# Minibinder substitutions against a Burkholderiales transcriptional regulator

The target is a transcriptional regulator from Burkholderiales, or possibly one domain of it.

Target sequence: MSAMSNTPHPIDRAAALLGGRAAMAQRLGVTPAALGNWKVRGVPIEHCPAIERLTDRAVNRPALRPDDWQQIWPELAASQPTGAGQEVANA

Starting binder sequence: SKAEKVRSYIIKVSRAYHRAADLLDDPNVSIEEIEERIRILKSLAEERERYIKEGIIDPEKRPGKDTERKAKEALKELEELLKKKKSQ

Predicted structure:
Amino acid sequence: MSAMSNTPHPIDRAAALLGGRAAMAQRLGVTPAALGNWKVRGVPIEHCPAIERLTDRAVNRPALRPDDWQQIWPELAASQPTGAGQEVANA
Amino acid sequence: SKAEKVRSYIIKVSRAYHRAADLLDDPNVSIEEIEERIRILKSLAEERERYIKEGIIDPEKRPGKDTERKAKEALKELEELLKKKKSQ
Repeated sequence: MSAMSNTPHPIDRAAALLGGRAAMAQRLGVTPAALGNWKVRGVPIEHCPAIERLTDRAVNRPALRPDDWQQIWPELAASQPTGAGQEVANA
Repeated sequence: SKAEKVRSYIIKVSRAYHRAADLLDDPNVSIEEIEERIRILKSLAEERERYIKEGIIDPEKRPGKDTERKAKEALKELEELLKKKKSQ
């Protein structure tokens, strides 16, 4: 039950950063109603990379899908900030 | 790769689920749209079973489990809606 108290939904955080729901919806090519629906239905997996990019990683894929991002984008979990990604590079 | 196949599959499930949810909220949805969405959702369920048999998806790790559950629920709702619309 951590993080249930007053933590804004990542969609609301992204909207605030992008100038509001209407502005965010326009950038994503969806309707503002779709953004509201995503808070109930879950954030569509295919939109997560664009939201991350548009917010300059302030709202990233793990934040958008905390329960399953590791299975969807295992390369993010494998590139832990221990330097392995910096050293291994393309191997 | 396995990871790419899993990601492609679950993105398809995500798109199919969100479209199904839109159709269920639309009072003017056509029988044709409902039938097409049912076909797509059933095809994805078959793809999942194939990937489990091939070792591409590990059912215990359950990638996209919440999205798959919602898609399965939406499929049942669409089937009930189709039955209702066809019975007039």

All structures and binding effects described here are inferred by computation, not measured.

## Helix 1 and helix 3 contacts with the target backbone

The first mutant combines S14G and D22I in the binder's helix 1, and it is a much poorer predicted binder than the starting design. Binder Ser14 rests against target Ile45 and hydrogen-bonds to its backbone and to target Glu46, while binder Asp22 forms a salt bridge with target Arg41. Glycine has no hydroxyl and isoleucine no charge, so either substitution could be responsible. The mutant cannot be placed reliably on the target, and the start remains the working design, the one on which the next mutant is built.

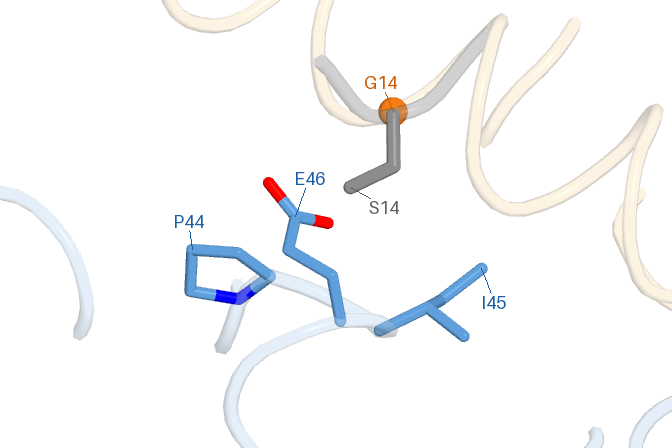
S14G laid onto the earlier design's pose, with the old side chain in gray, the new residue in orange and target Pro44, Ile45 and Glu46 in blue. Dashes in these pictures mark polar contacts in a single prediction; the description keeps to bonds found in a majority of the models.

With R7W and S14L together, predicted affinity falls sharply. Binder Arg7, also in helix 1, lies against target Ile72 and Trp73, hydrogen-bonds to the Ile72 backbone and pairs with target Glu75. Tryptophan gives up that charge, and leucine at position 14 has no side-chain group for hydrogen bonding. No dependable binding mode emerges, and neither substitution is kept.

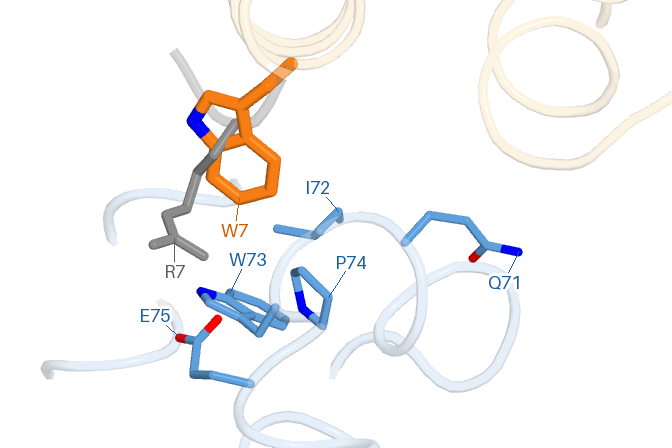
R7W beside target Ile72, Trp73 and Glu75.

K70I, in helix 3, makes a far poorer predicted binder. Binder Lys70 donates a hydrogen bond to the backbone of target Arg41, which the shorter, nonpolar isoleucine side chain cannot do. The mutant's placement is uncertain, but so large an effect from a single substitution suggests that this long polar reach matters. Lys70 stays.

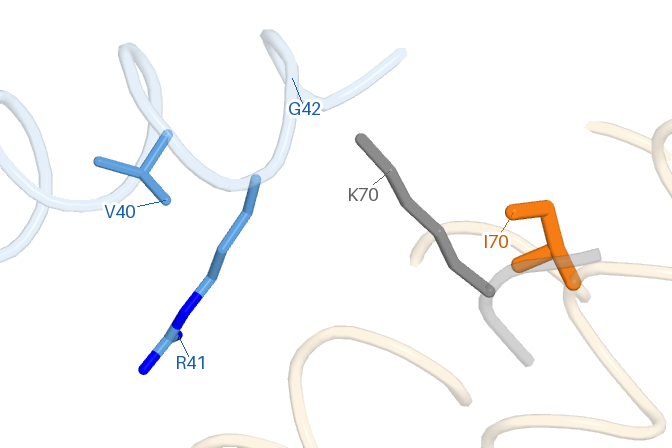
K70I laid onto the earlier design's pose, with target Val40, Arg41 and Gly42.

Predicted affinity falls with R7I alone. Isoleucine is hydrophobic, like the stem of arginine, but lacks the charged tip that can engage the target's Ile72 backbone and Glu75. Nonpolar contact alone therefore seems insufficient here, although the modelled complex is too uncertain to show what isoleucine touches. The working design keeps Arg7.

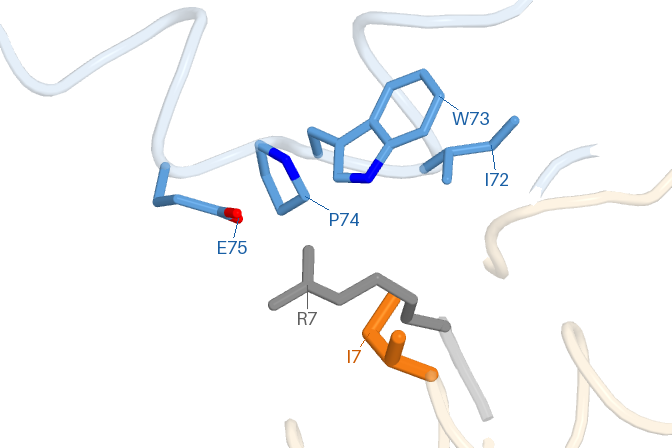
R7I with target residues Ile72 through Glu75.

## Around target Ile45, Arg65 and Gln71

P63I, in the binder loop before helix 3, leaves predicted affinity about the same. Binder Pro63 sits against target Gln71, whereas isoleucine makes no consistent contact with the target. The proline's contact thus appears to contribute little. The substitution is not carried forward.

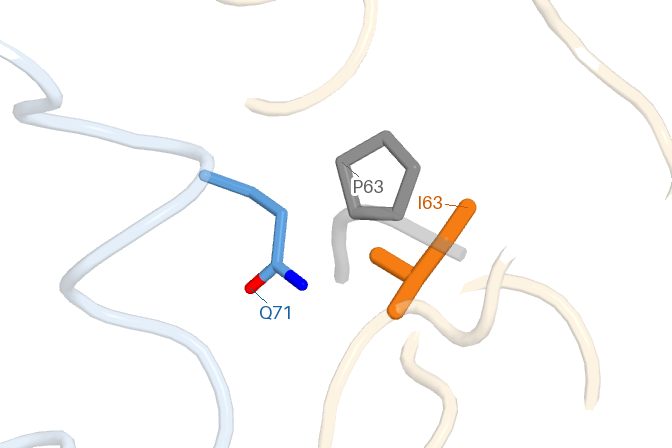
P63I and target Gln71.

The I10M mutant is a better predicted binder. From helix 1, binder Ile10 only grazes target Ile45 and Ile72, while methionine settles against both. Its longer, unbranched side chain probably reaches this hydrophobic patch more easily. Elsewhere, binder Arg15 gains a salt bridge to target Glu46, and binder His18 a hydrogen bond to the backbone of target Gly42. This mutant becomes the working design.

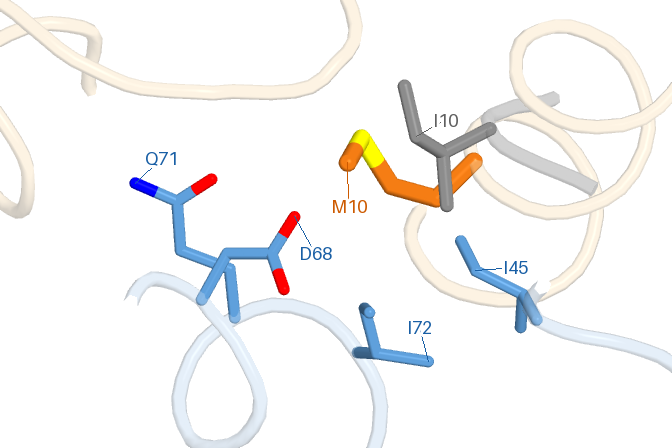
I10M with target Ile45, Asp68, Gln71 and Ile72.

With S14D, predicted affinity rises greatly. Like serine, binder Asp14 touches target Ile45 and hydrogen-bonds to its backbone, but it adds a salt bridge to target Arg65. A short carboxylate seems well suited to accepting a backbone hydrogen bond next to a positive charge. The gain comes even though binder Arg7 loses its hydrogen bond to target Ile72 and binder Arg15 its packing against target Glu46. S14D joins I10M in the working design.

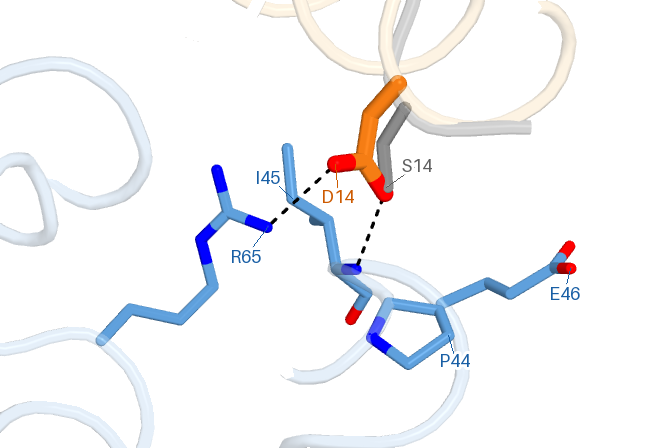
S14D with target Pro44, Ile45, Glu46 and Arg65.

Pairing P63F in the loop with T67E in helix 3 gives a poorer predicted binder. Binder Phe63 covers target Asp68 as well as Gln71. However, the hydrogen bond from binder Thr67 to target Arg65 disappears, and glutamate finds no lasting partner despite its complementary charge. Binder Lys70 also loses its bond to the target Arg41 backbone. These losses may outweigh the added packing, but the substitutions cannot be judged separately, and both are dropped.

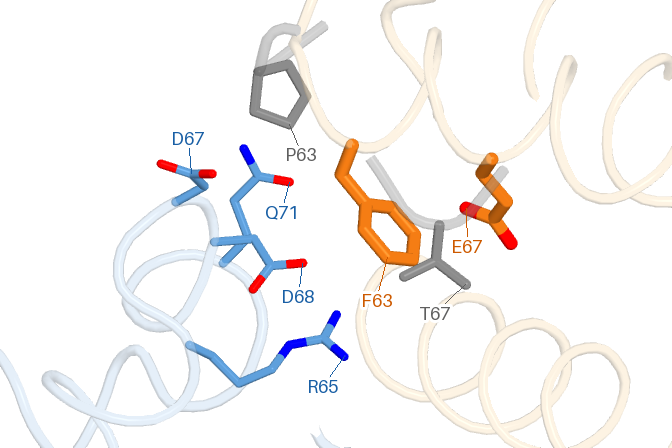
T67E and P63F with target Arg65, Asp67, Asp68 and Gln71.

## Helix 1 along target Arg41 to Glu46

Predicted affinity rises when Y9R and R15K are made together. Binder position 9 has no persistent target contact as either tyrosine or arginine, and binder Lys15 only brushes target Glu46, where Arg15 forms a salt bridge. Binder Arg7 regains its hydrogen bond to the target Ile72 backbone but parts from target Glu75, and binder His18 loses its bond to target Gly42. The contacts do not explain the improvement. Both substitutions enter the working design.

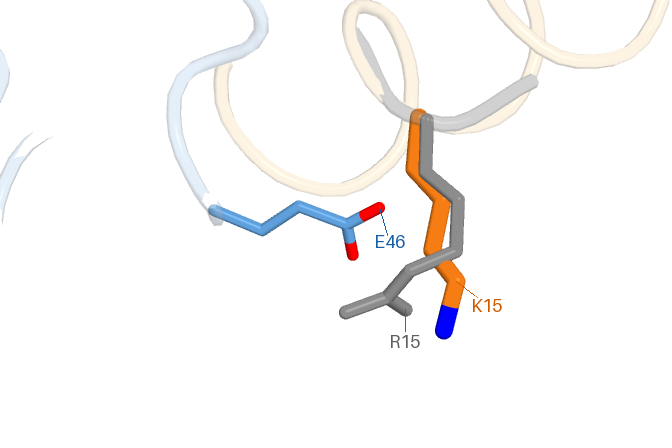
R15K and target Glu46.

Y17D yields a poorer predicted binder. Binder Tyr17 lies against target Arg41, and aspartate replaces that contact with a salt bridge. At the same time, Arg41 loses its packing with binder His18 and its salt bridge to binder Asp22. New contacts from binder His18 to the target Gly42 backbone, and from binder Pro63 to target Asp67 and Asp68, do not make up the difference. Another acid may simply compete for the arginine while removing an aromatic surface that supports it. Tyr17 is retained.

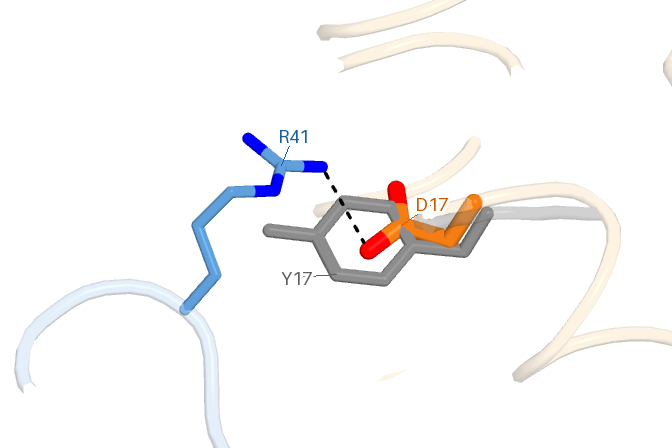
Y17D and target Arg41.

Predicted affinity is essentially unchanged by A21G. The methyl group of binder Ala21 touches target Arg41, which glycine hardly reaches. Binder Asp22 loses its salt bridge to that arginine, while binder Asp25 gains a hydrogen bond to target Asn37, so the changes may offset each other. The working design keeps Ala21.

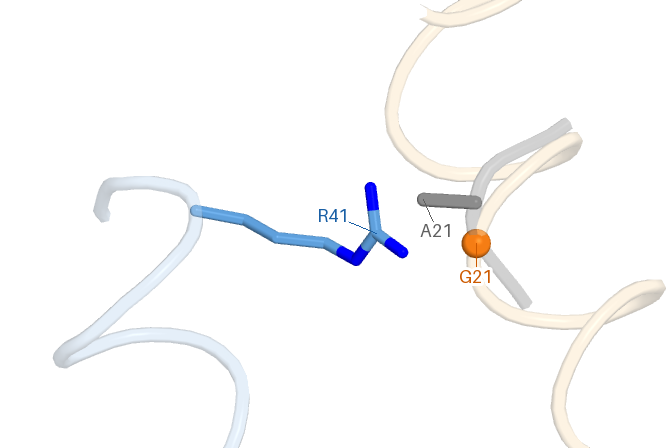
A21G and target Arg41.

D14N lowers predicted affinity. Asparagine is nearly the same shape as aspartate, and it preserves both the packing against target Ile45 and the hydrogen bond to its backbone. Being neutral, it loses the salt bridge to target Arg65. This close comparison supports the idea that charge is an important part of the benefit of binder Asp14, which stays.

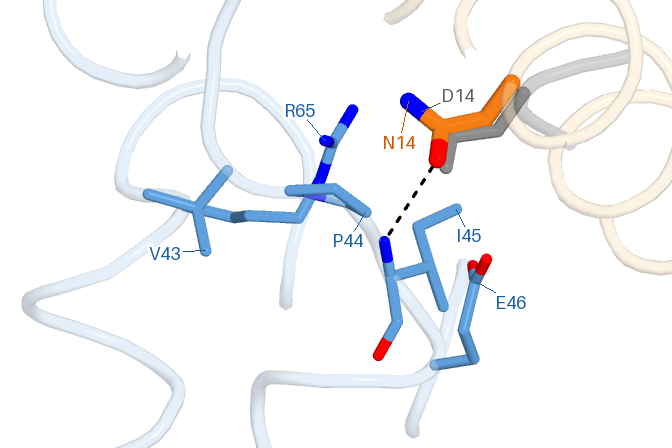
D14N with target Pro44, Ile45, Glu46 and Arg65.

The mutant carrying H18Q and D25A is a poorer predicted binder. Binder His18 lies against target Arg41 and Pro44. Glutamine keeps the proline contact and hydrogen-bonds to the target Gly42 backbone, but no longer rests on Arg41. Alanine at binder position 25 removes a salt bridge to the same arginine. Either loss could account for the result, and neither substitution is adopted.

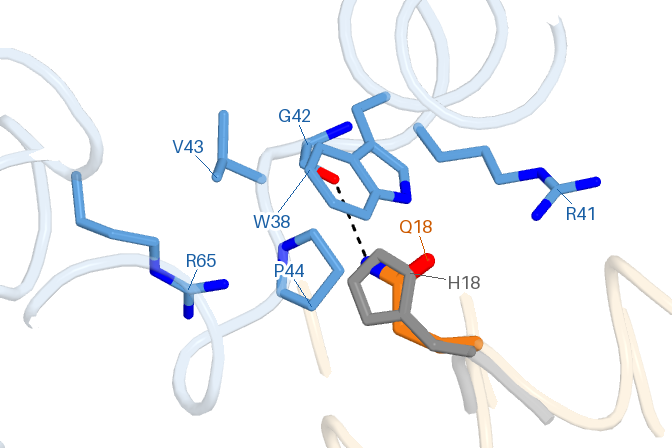
H18Q with target Trp38, Arg41, Gly42 and Pro44.

## The binder loop before helix 3

K61N produces a better predicted binder. Neither lysine nor asparagine at this loop position makes sustained contact with the target, so the interface offers no explanation. An effect on the loop's conformation or the binder's overall charge is possible but untested. The substitution is added to the working design.

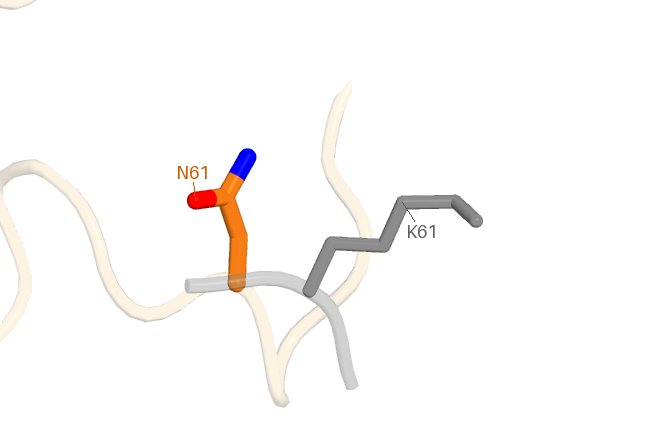
K61N, with no target residue close enough to be drawn.

## Side chains surrounding target Arg41

Predicted affinity falls steeply with H18V. Valine still touches target Pro44 but lacks the histidine's contact with target Arg41. Along helix 1, binder Ile11 comes away from target Ile45 and binder Arg19 loses a salt bridge to target Glu46, although binder Thr67 in helix 3 gains a hydrogen bond to target Arg65. Short, beta-branched valine is not favored in helices and may alter how this one sits on the target. It is not kept.

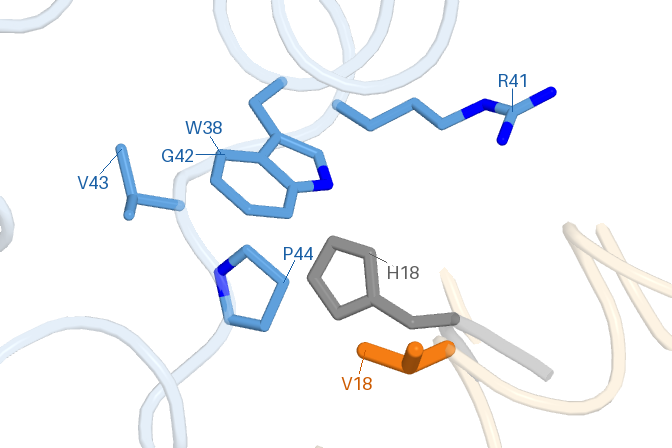
H18V with target Trp38, Arg41, Gly42 and Pro44.

H18N makes a poorer predicted binder than the working design. Asparagine also holds on to target Pro44 and loses target Arg41, without the wider changes seen with valine. Glutamine, valine and asparagine all give up the Arg41 contact, which suggests that the flat histidine ring spans these target residues in a way that they cannot. Binder His18 remains.

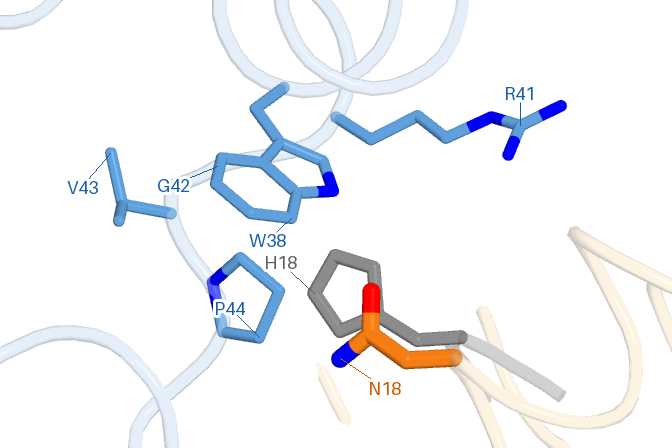
H18N with target Trp38, Arg41, Gly42 and Pro44.

With D22N, predicted affinity falls. The salt bridge between binder Asp22 and target Arg41 becomes a hydrogen bond from a neutral amide. Since size and partner are preserved, the missing charge is the likely cause. The working design retains Asp22.

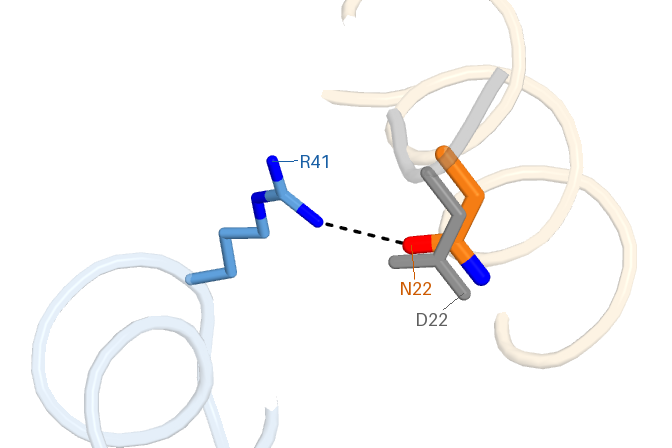
D22N and target Arg41.

The D25E mutant is about level with the working design in predicted affinity. Glutamate maintains the salt bridge that binder Asp25 makes with target Arg41 and also reaches target Asn37 with a hydrogen bond. The position appears to accept either acid, with no clear benefit from the extra bond. The substitution is not carried forward.

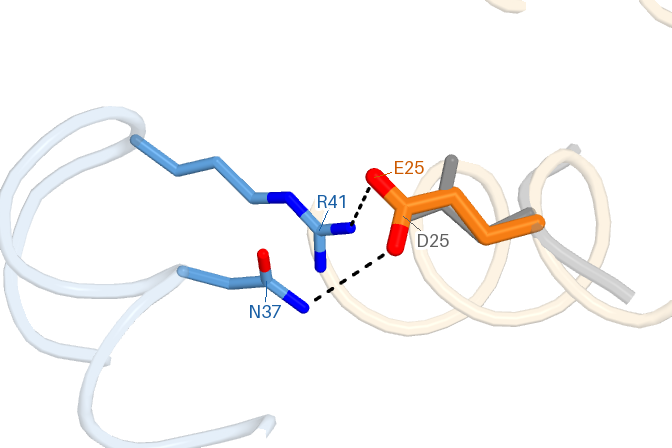
D25E with target Asn37 and Arg41.

## The whole interface

The best design overall carries Y9R, I10M, S14D, R15K and K61N. It is a far better predicted binder than the start, and its interface is modelled with confidence.

Final binder sequence: SKAEKVRSRMIKVDKAYHRAADLLDDPNVSIEEIEERIRILKSLAEERERYIKEGIIDPENRPGKDTERKAKEALKELEELLKKKKSQ

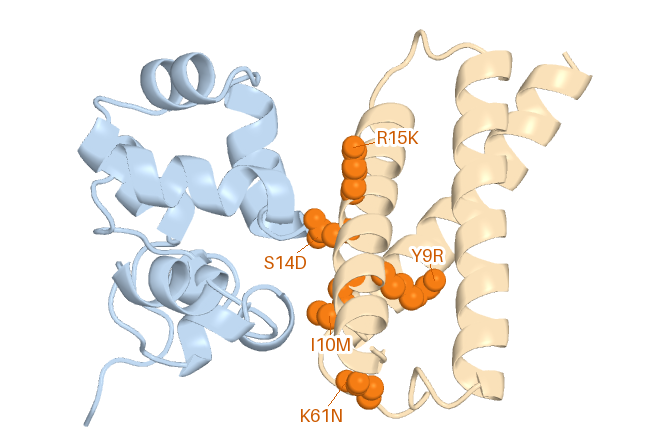
The final complex, with the target in pale blue, the binder in pale orange and the side chains that differ from the start as orange spheres.

The predictions favor a binder whose helix 1 carries most of the interface. Position 14 is best served by aspartate, which bonds to the target Ile45 backbone and pairs with target Arg65. Nearby, binder Ile11 covers target Ile45, and flexible methionine is preferred to isoleucine at position 10. Its partners vary, from target Ile45 and Ile72 when introduced to target Asp68 and Gln71 in the final model.

Around target Arg41, the predictions favor both ring packing and negative charge. Binder Tyr17 and His18 supply the rings, with His18 also meeting target Pro44, while binder Asp22 and either acid at position 25 supply the charge. Long basic side chains at binder positions 7 and 70 reach the target backbone at Ile72 and Arg41, respectively. Binder Ala21 and Pro63 each tolerate the substitution tried alone, and the gains from K61N and the Y9R and R15K pair have no evident source in the contacts.

The predictions argue against neutralizing binder Asp14 or Asp22, exchanging the rings at positions 17 and 18 for smaller side chains, and putting hydrophobic residues in place of binder Arg7 or Lys70.